# Minibinder variants against a mycothiol acetyltransferase

The target is mycothiol acetyltransferase from Janthinobacterium.

Target sequence: MPAPDIVIRLLTPADTTAFCALRLRAILDSPSSFSASREDELARTPEEHVQRIAGGTLQRGFGAFDGDRLVGFAGLRRESLRQLSHKAVLWGVFVDVTQRGHGVARRLVNACIELAETDPAIMQVHLSVNAENNAALRLYESLGFIAYGTEPRSMRVGDLFYDEHHLALLLK

Starting binder sequence: SFDPLFDVLETDKGNLEATVLMMKILFKFFEGERPTEEELKEATKMLPEESRGKFKEAVKEEIEAR

Structure prediction before any mutation:
């Protein structure tokens, strides 16, 4: 890599177009790794796309940038229902294939964890990961996430079913 | 092969409505379908003038690849 200058930063509404492109590529490349289908992505309004990454205190996204190019993403959303609002969900973790193996996903996930730690109301972070994705599982476990269950047939893509591991990180 | 339509989509002009329409065009090609002429006209109109040539060429290449 001629410049190891990947920058991790919060996304803003101005980043929404780049996020949409990256997200669609991620889903098309690995449909079983994301709970939303490409059809779900196409049904969203422009405003809904903005809300997912810059929707205020409940929804934030971090991007990994190689210069001006968005090459990675991780999202953090807080549960909105009052009795669930001590929880946040890490979602949408993806790194472009050209940037894999360089710790970018770890940096994105750490940024999300650090953001969660700044909010005293957030006491834990949850995620789900395709049970076949051992690299992601190892990454999350290395960051302190603990698997607490495996949901059989959690996702259907076409005629195929995929299990998911459910993991949690207790902050407090 | 690599999808020239992704290159047009990734050349960000900040027009999110055009981006959503471009995503629909990409989806049609990934499903093995051909966008209608109406869909292509609508997408072209949403693009800045400087991007329209790239879009038309990318669509032509994708159709010819089939």

All structures and effects on binding described here are computed predictions, not laboratory measurements.

## D12M/L16A/V20A/E31D

This mutant replaces binder D12 in helix 1 with methionine and shortens L16, V20 and E31 in helix 2. The starting design, which is the first incumbent, cannot be placed reliably on the target, so the original residues have no assignable contacts. Predicted binding is about the same, and the mutations are dropped. The mutant's placement is also uncertain.

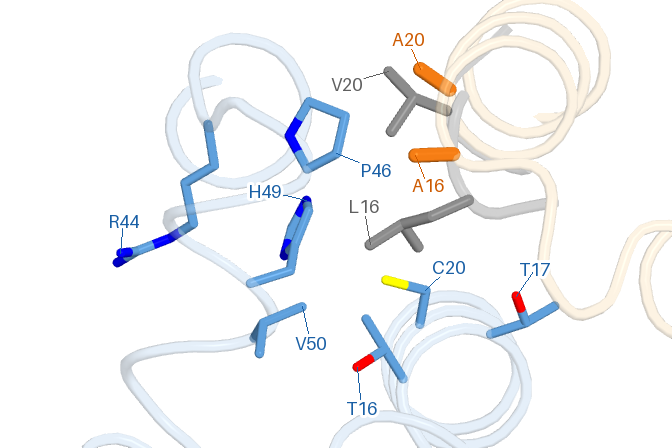
L16A and V20A near target T16, T17, C20, R44, P46, H49 and V50, with old side chains in gray, new ones in orange and target residues in blue. Throughout, dashed lines are the polar contacts of just the one model drawn; the description keeps to bonds found in a majority of the models.

## L9Q

Binder L9, in helix 1 and without known partners, becomes a polar glutamine of similar size. The mutant is a poorer predicted binder and is set aside. Loss of nonpolar surface may be responsible, but there is no dependable model of the complex to confirm this.

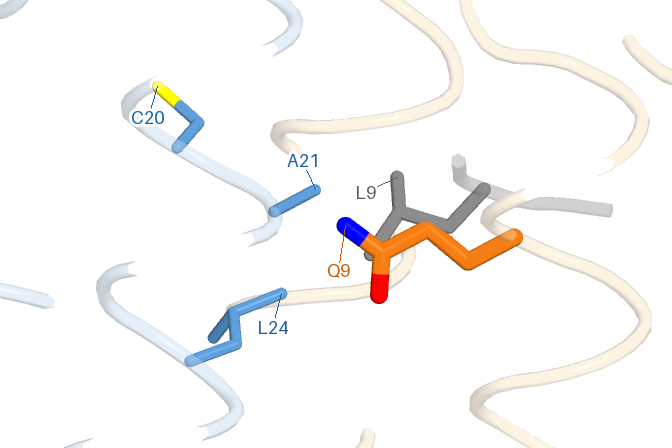
L9Q with target C20, A21 and L24.

## F2D/E17F/M23V/K24Y

Binder F2, in a loop, becomes aspartate, while helix 2 trades charged E17 and K24 for aromatic residues and M23 for valine. None has established contacts in the incumbent. Together the mutations give a poorer predicted binder, and none is kept. The binding mode remains unresolved, and no single mutation can be blamed.

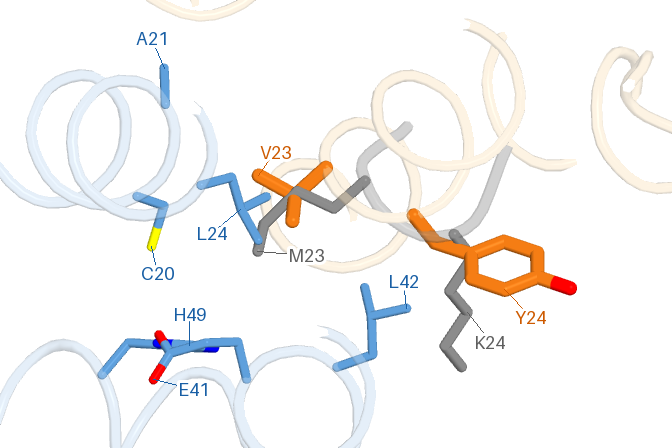
M23V and K24Y with target C20, A21, L24, E41, L42 and H49.

## E17F

The E17F mutation in binder helix 2 is now made alone, replacing a glutamate whose partners are unknown. The mutant is neither a better nor a poorer predicted binder, so the incumbent stays. The new ring rests against target P46, without evident benefit. This suggests that the preceding loss involves at least one of the other three mutations.

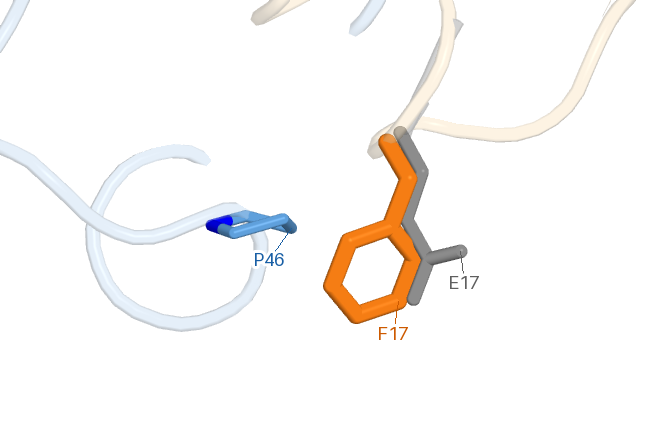
E17F with target P46.

## L16S

Serine replaces binder L16, a helix 2 residue with no defined contacts in the incumbent. The result is a poorer predicted binder, which is not retained. It has no trustworthy placement either. Serine offers less hydrophobic surface than leucine and favors helices less, and either property could contribute.

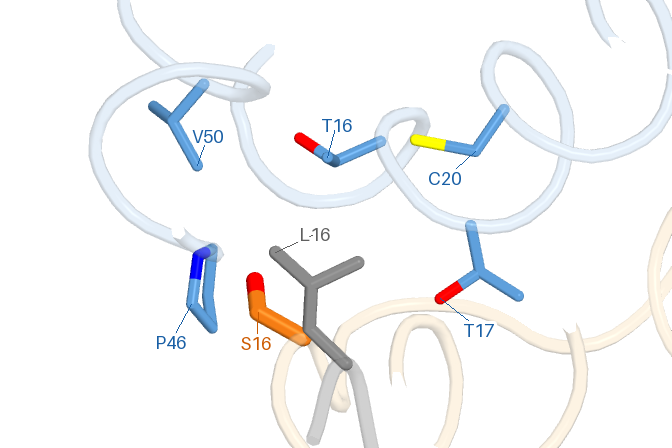
L16S with target T16, T17, C20, P46 and V50.

## F6D/T19L/F27A/E31W

This mutant removes aromatic rings from binder F6 in helix 1 and F27 in helix 2, and enlarges T19 and E31, also in helix 2. What the original residues touch is undetermined. It is a poorer predicted binder than the incumbent and is discarded. With its position on the target still in doubt, the four effects cannot be separated.

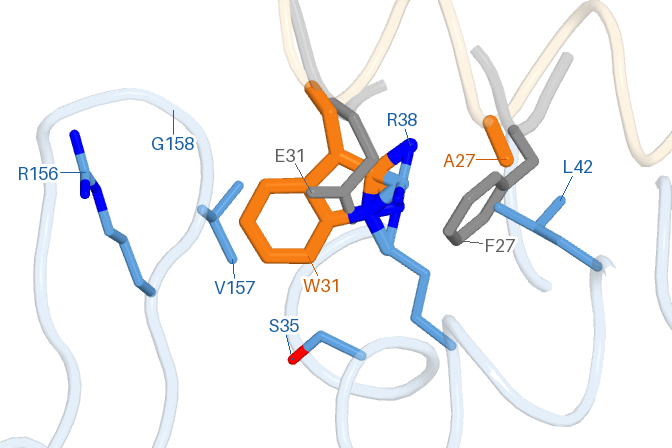
F27A and E31W, with the old binder superimposed on the new pose, near target S35, R38, L42, R156, V157 and G158.

## F2H

Binder loop residue F2, which has no assignable partner, becomes histidine, a smaller and more polar ring. The mutant is a comparable predicted binder and does not displace the incumbent. No reliable interface emerges to show what either ring does.

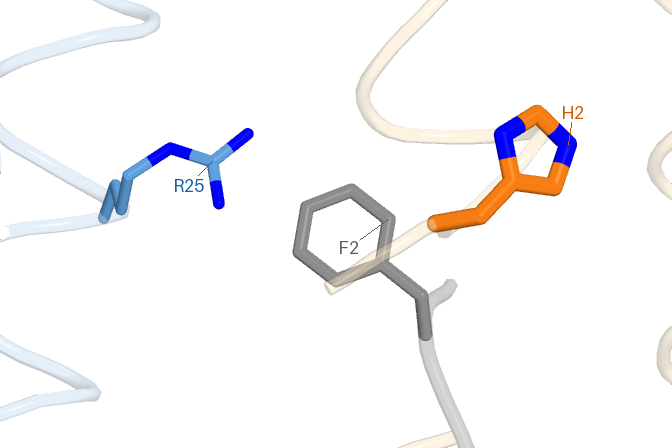
F2H with target R25.

## T19Q

In binder helix 2, the short T19, whose contacts are likewise unresolved, gives way to a longer, flexible glutamine. This yields a poorer predicted binder, and threonine is retained. The modelled complex is too uncertain to explain the loss.

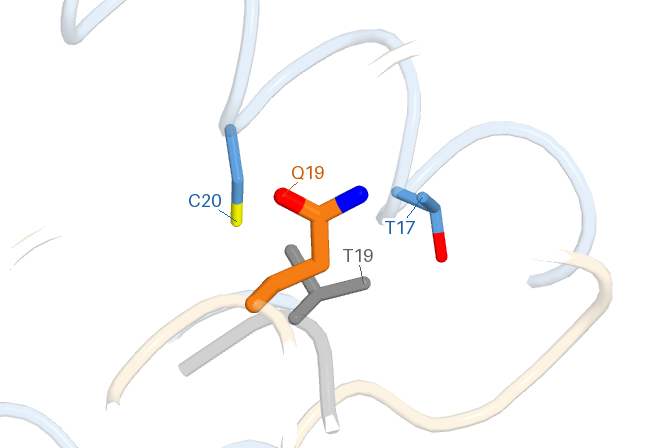
T19Q with target T17 and C20.

## F27V

Binder F27 in helix 2, with no established contacts, is reduced to valine. The mutant is a far better predicted binder and becomes the incumbent.

The binder now has a defined position, with V27 nestled against target L24, R38 and L42. The leucines and the aliphatic stem of the arginine plausibly form a site that fits a compact hydrophobic group but crowds a phenyl ring. Smaller need not always be better: alanine here appears only in a poorer mutant, although the accompanying mutations obscure its own effect.

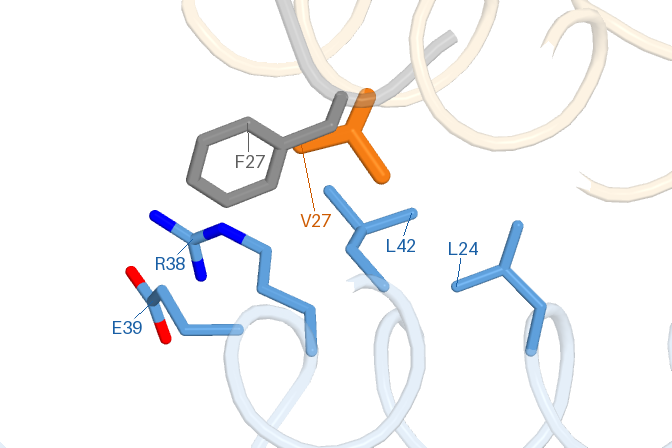
F27V with target L24, R38, E39 and L42.

## D3N/E10S/D12L/F30H

With V27 in place, three acidic residues of binder helix 1 are neutralized and F30 in helix 2 becomes histidine. In the incumbent, D3 and E10 form salt bridges with target R25, E10 also lies against target A21, and D12 grazes target T17. Binder F30 contacts target L28 and R38.

The combination is a poorer predicted binder and is not carried forward. N3 has no persistent partner, S10 only skims target T17 and A21, and L12 remains marginal to target T17. H30 keeps target L28 but loses R38. The lost charge pairing and reduced ring packing are both plausible causes.

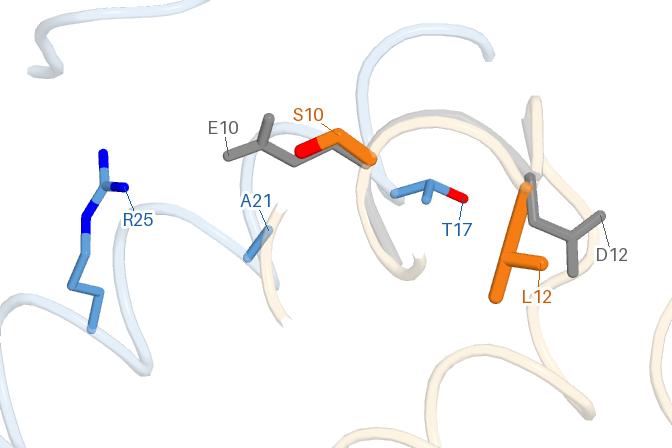
E10S and D12L with target T17, A21 and R25.

## L16A

Binder L16 in helix 2 spans target T16, T17 and P46, and is here cut back to alanine. The mutant is a far poorer predicted binder, so leucine stays.

A16 reaches only target P46. Elsewhere, binder F6, L9 and T19 lose their packing against target L24, A21 and T17, respectively. Binder E10 now meets target L22 and forms a backbone hydrogen bond with target L70, while binder T11 meets target R69. The interface appears to shift, suggesting that the leucine holds the binder in register. The earlier neutral mutant containing L16A may have had no settled interface to lose.

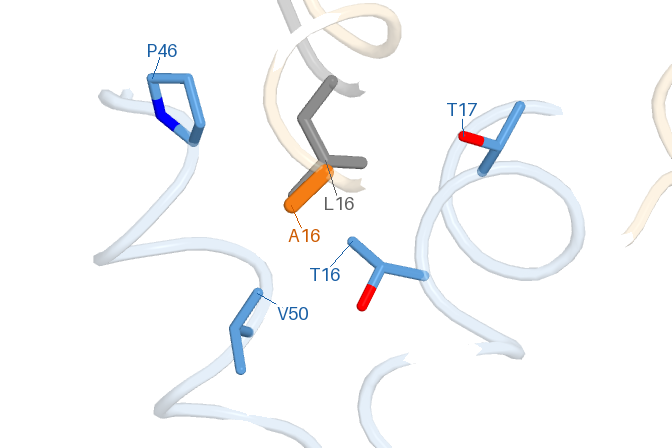
L16A with target T16, T17, P46 and V50.

## D12A

Alanine replaces binder D12, a helix 1 residue in only glancing contact with target T17. This produces a far better predicted binder, and the incumbent now carries D12A/F27V.

A12 also just brushes target T17, and the salt bridge between binder E10 and target R25 disappears, so the contacts do not explain the gain. Alanine may stabilize the helix or avoid the cost of an unpaired charge beside the interface. Methionine and leucine also remove that charge, but appear only alongside other mutations that could mask a benefit.

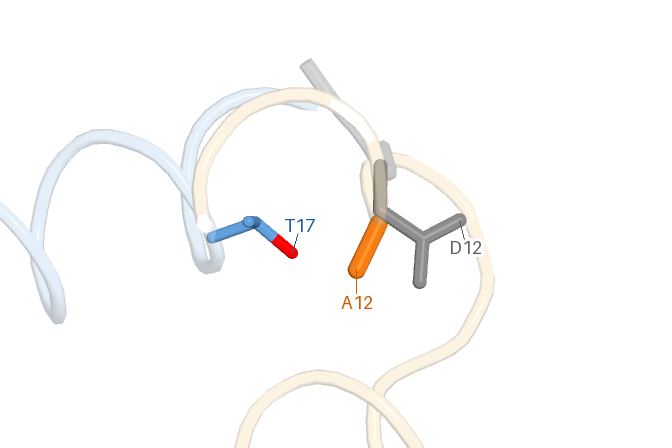
D12A with target T17.

## K24R

Binder K24 in helix 2, which leans on target L42, becomes arginine. The two designs are similar predicted binders, and lysine is kept. R24 meets the same leucine, probably because both residues offer an aliphatic stem and the charged tip matters little.

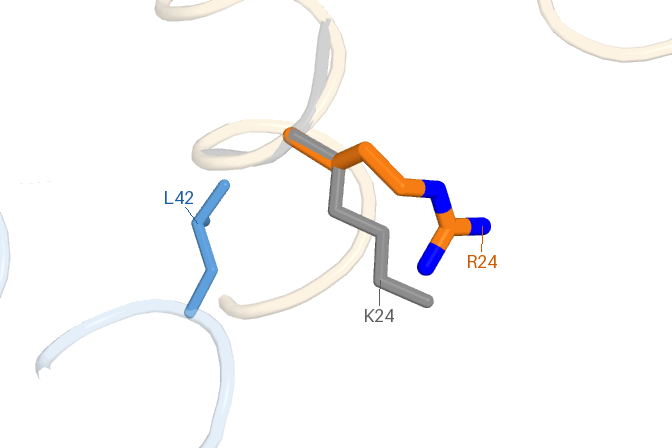
K24R with target L42.

## L9Q in the D12A/F27V background

L9Q is made again, now in an incumbent where this helix 1 leucine covers target A21. The mutant is a far poorer predicted binder and is rejected. It can no longer be placed with confidence. The target alanine's methyl group offers an amide no hydrogen bond, so the position probably needs a nonpolar side chain, consistent with the loss in both backgrounds.

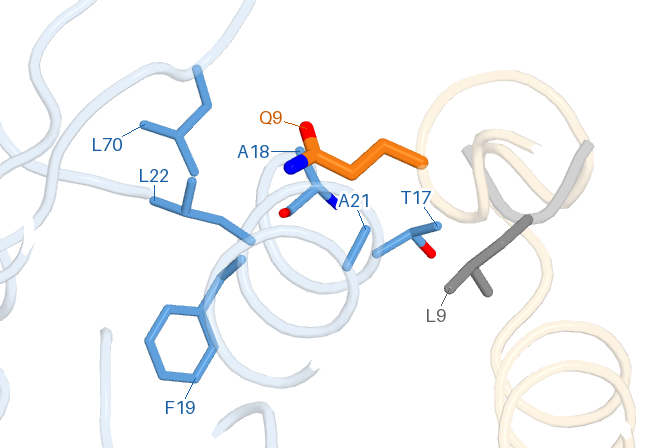
L9Q, with the mutant superimposed on the earlier design's pose, near target T17, A18, F19, A21, L22 and L70.

## T19H

Binder T19 in helix 2 hydrogen-bonds to target T17 and fits against both that residue and target C20. Replacing it with histidine makes a far poorer predicted binder, leaving the incumbent unchanged.

H19 still touches target T17, but loses the hydrogen bond and the C20 contact, and binder V20 parts from target P46. New salt bridges from binder E10 to target R25 and R69 do not compensate, nor does contact between binder L16 and target T17. Since glutamine alone and leucine in combination also give poorer mutants, the site seems to suit a short side chain bearing a hydroxyl.

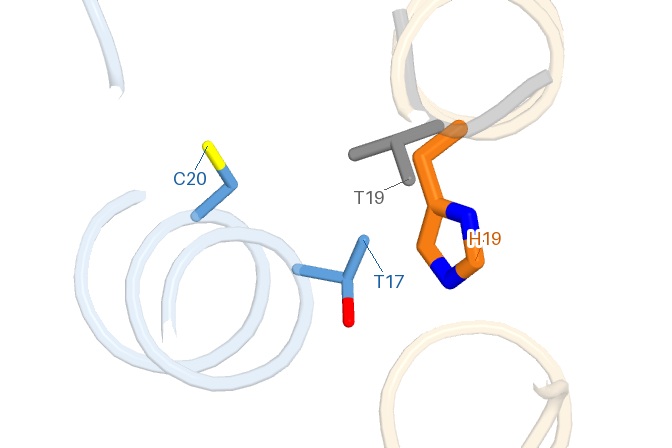
T19H with target T17 and C20.

## E17K

This mutation reverses the charge of binder E17, a helix 2 residue that scarcely reaches target P46. Predicted binding is essentially unchanged, and glutamate remains. K17 is just as peripheral to that proline. Together with the neutral E17F, this points to a tolerant position at the rim.

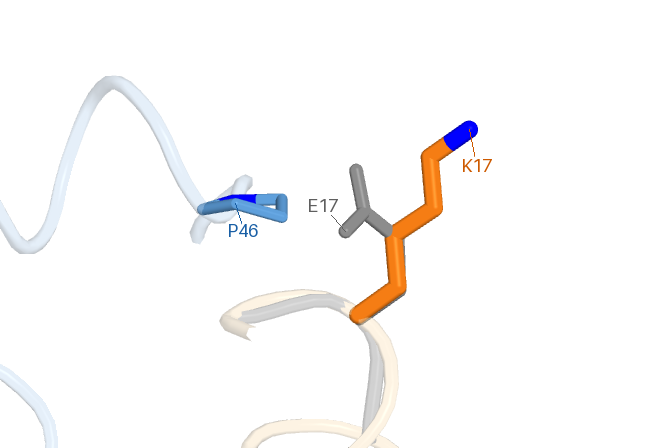
E17K with target P46.

## D3H

Binder D3 in helix 1, the salt bridge partner of target R25, becomes histidine. A poorer predicted binder results, and the aspartate is kept. H3 makes no lasting contact with the target, although binder L26 gains packing against target L24. Loss of the charge pair is the likely cause, in agreement with the earlier mutant containing D3N.

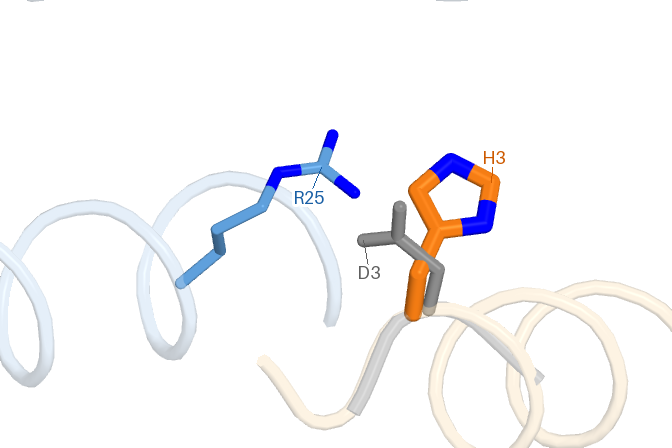
D3H with target R25.

## E10L/V20L/L26I/R66Q

In the incumbent, binder E10 in helix 1 contacts target A21. In helix 2, V20 sits against target P46 and L26 lightly touches target L24 and L28. Binder R66, in the terminal loop, has no regular partner. With all four mutated, the design is a better predicted binder and becomes the incumbent.

L10 covers target A18 as well as A21, L20 keeps target P46, and I26 settles against target L24, while Q66 remains unengaged. Broader nonpolar packing probably accounts for the gain, but no mutation is tested separately.

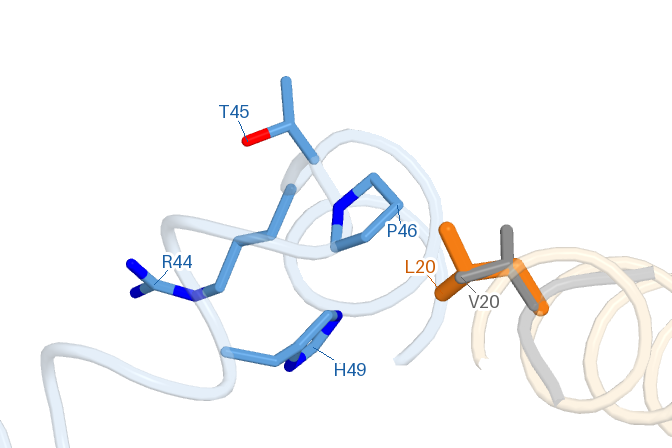
V20L with target R44, T45, P46 and H49.

## E10L/D12A/V20L/L26I/F27V/R66Q and the target's preferences

The best design overall carries these six mutations. It is a far better predicted binder than the starting design, and its interface is modelled with confidence.

Final binder sequence: SFDPLFDVLLTAKGNLEATLLMMKIIVKFFEGERPTEEELKEATKMLPEESRGKFKEAVKEEIEAQ

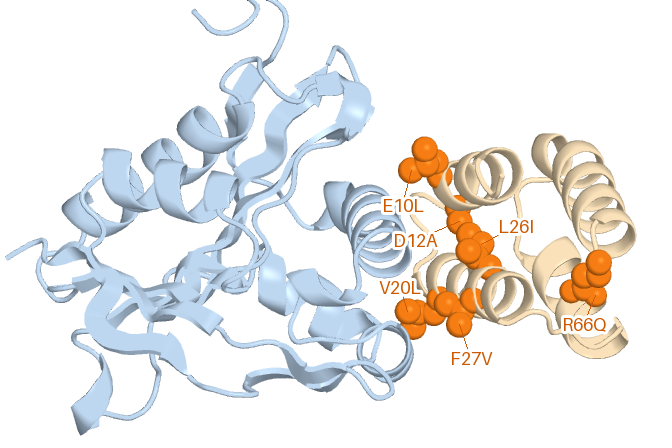
The final complex, with the target in pale blue, the binder in pale orange and side chains that differ from the start as orange spheres.

The predictions favor a largely hydrophobic two-helix face, flanked by acidic residues that meet target arginines. In binder helix 1, nonpolar F6, L9 and L10 gather around target A21, with F6 extending to target L24 and R25, and D3 pairs with target R25.

In binder helix 2, L16 bridges target T16 and P46, L20 adjoins that proline, and T19 hydrogen-bonds to target T17. Binder M23 lies across target C20, L24 and E41, while I26 meets target L24 and F30 covers target L28 and R38. Position 27 favors a compact valine among target L24, R38 and L42. Binder E31 pairs with target R38, though it also lies near the like-charged target E39.

Alanine is preferred to aspartate at binder position 12, whereas positions 17 and 24 tolerate the single mutations tried. The predictions disfavor phenylalanine at 27, a small residue at 16, a polar one at 9, a larger one at 19 and loss of the acid at 3.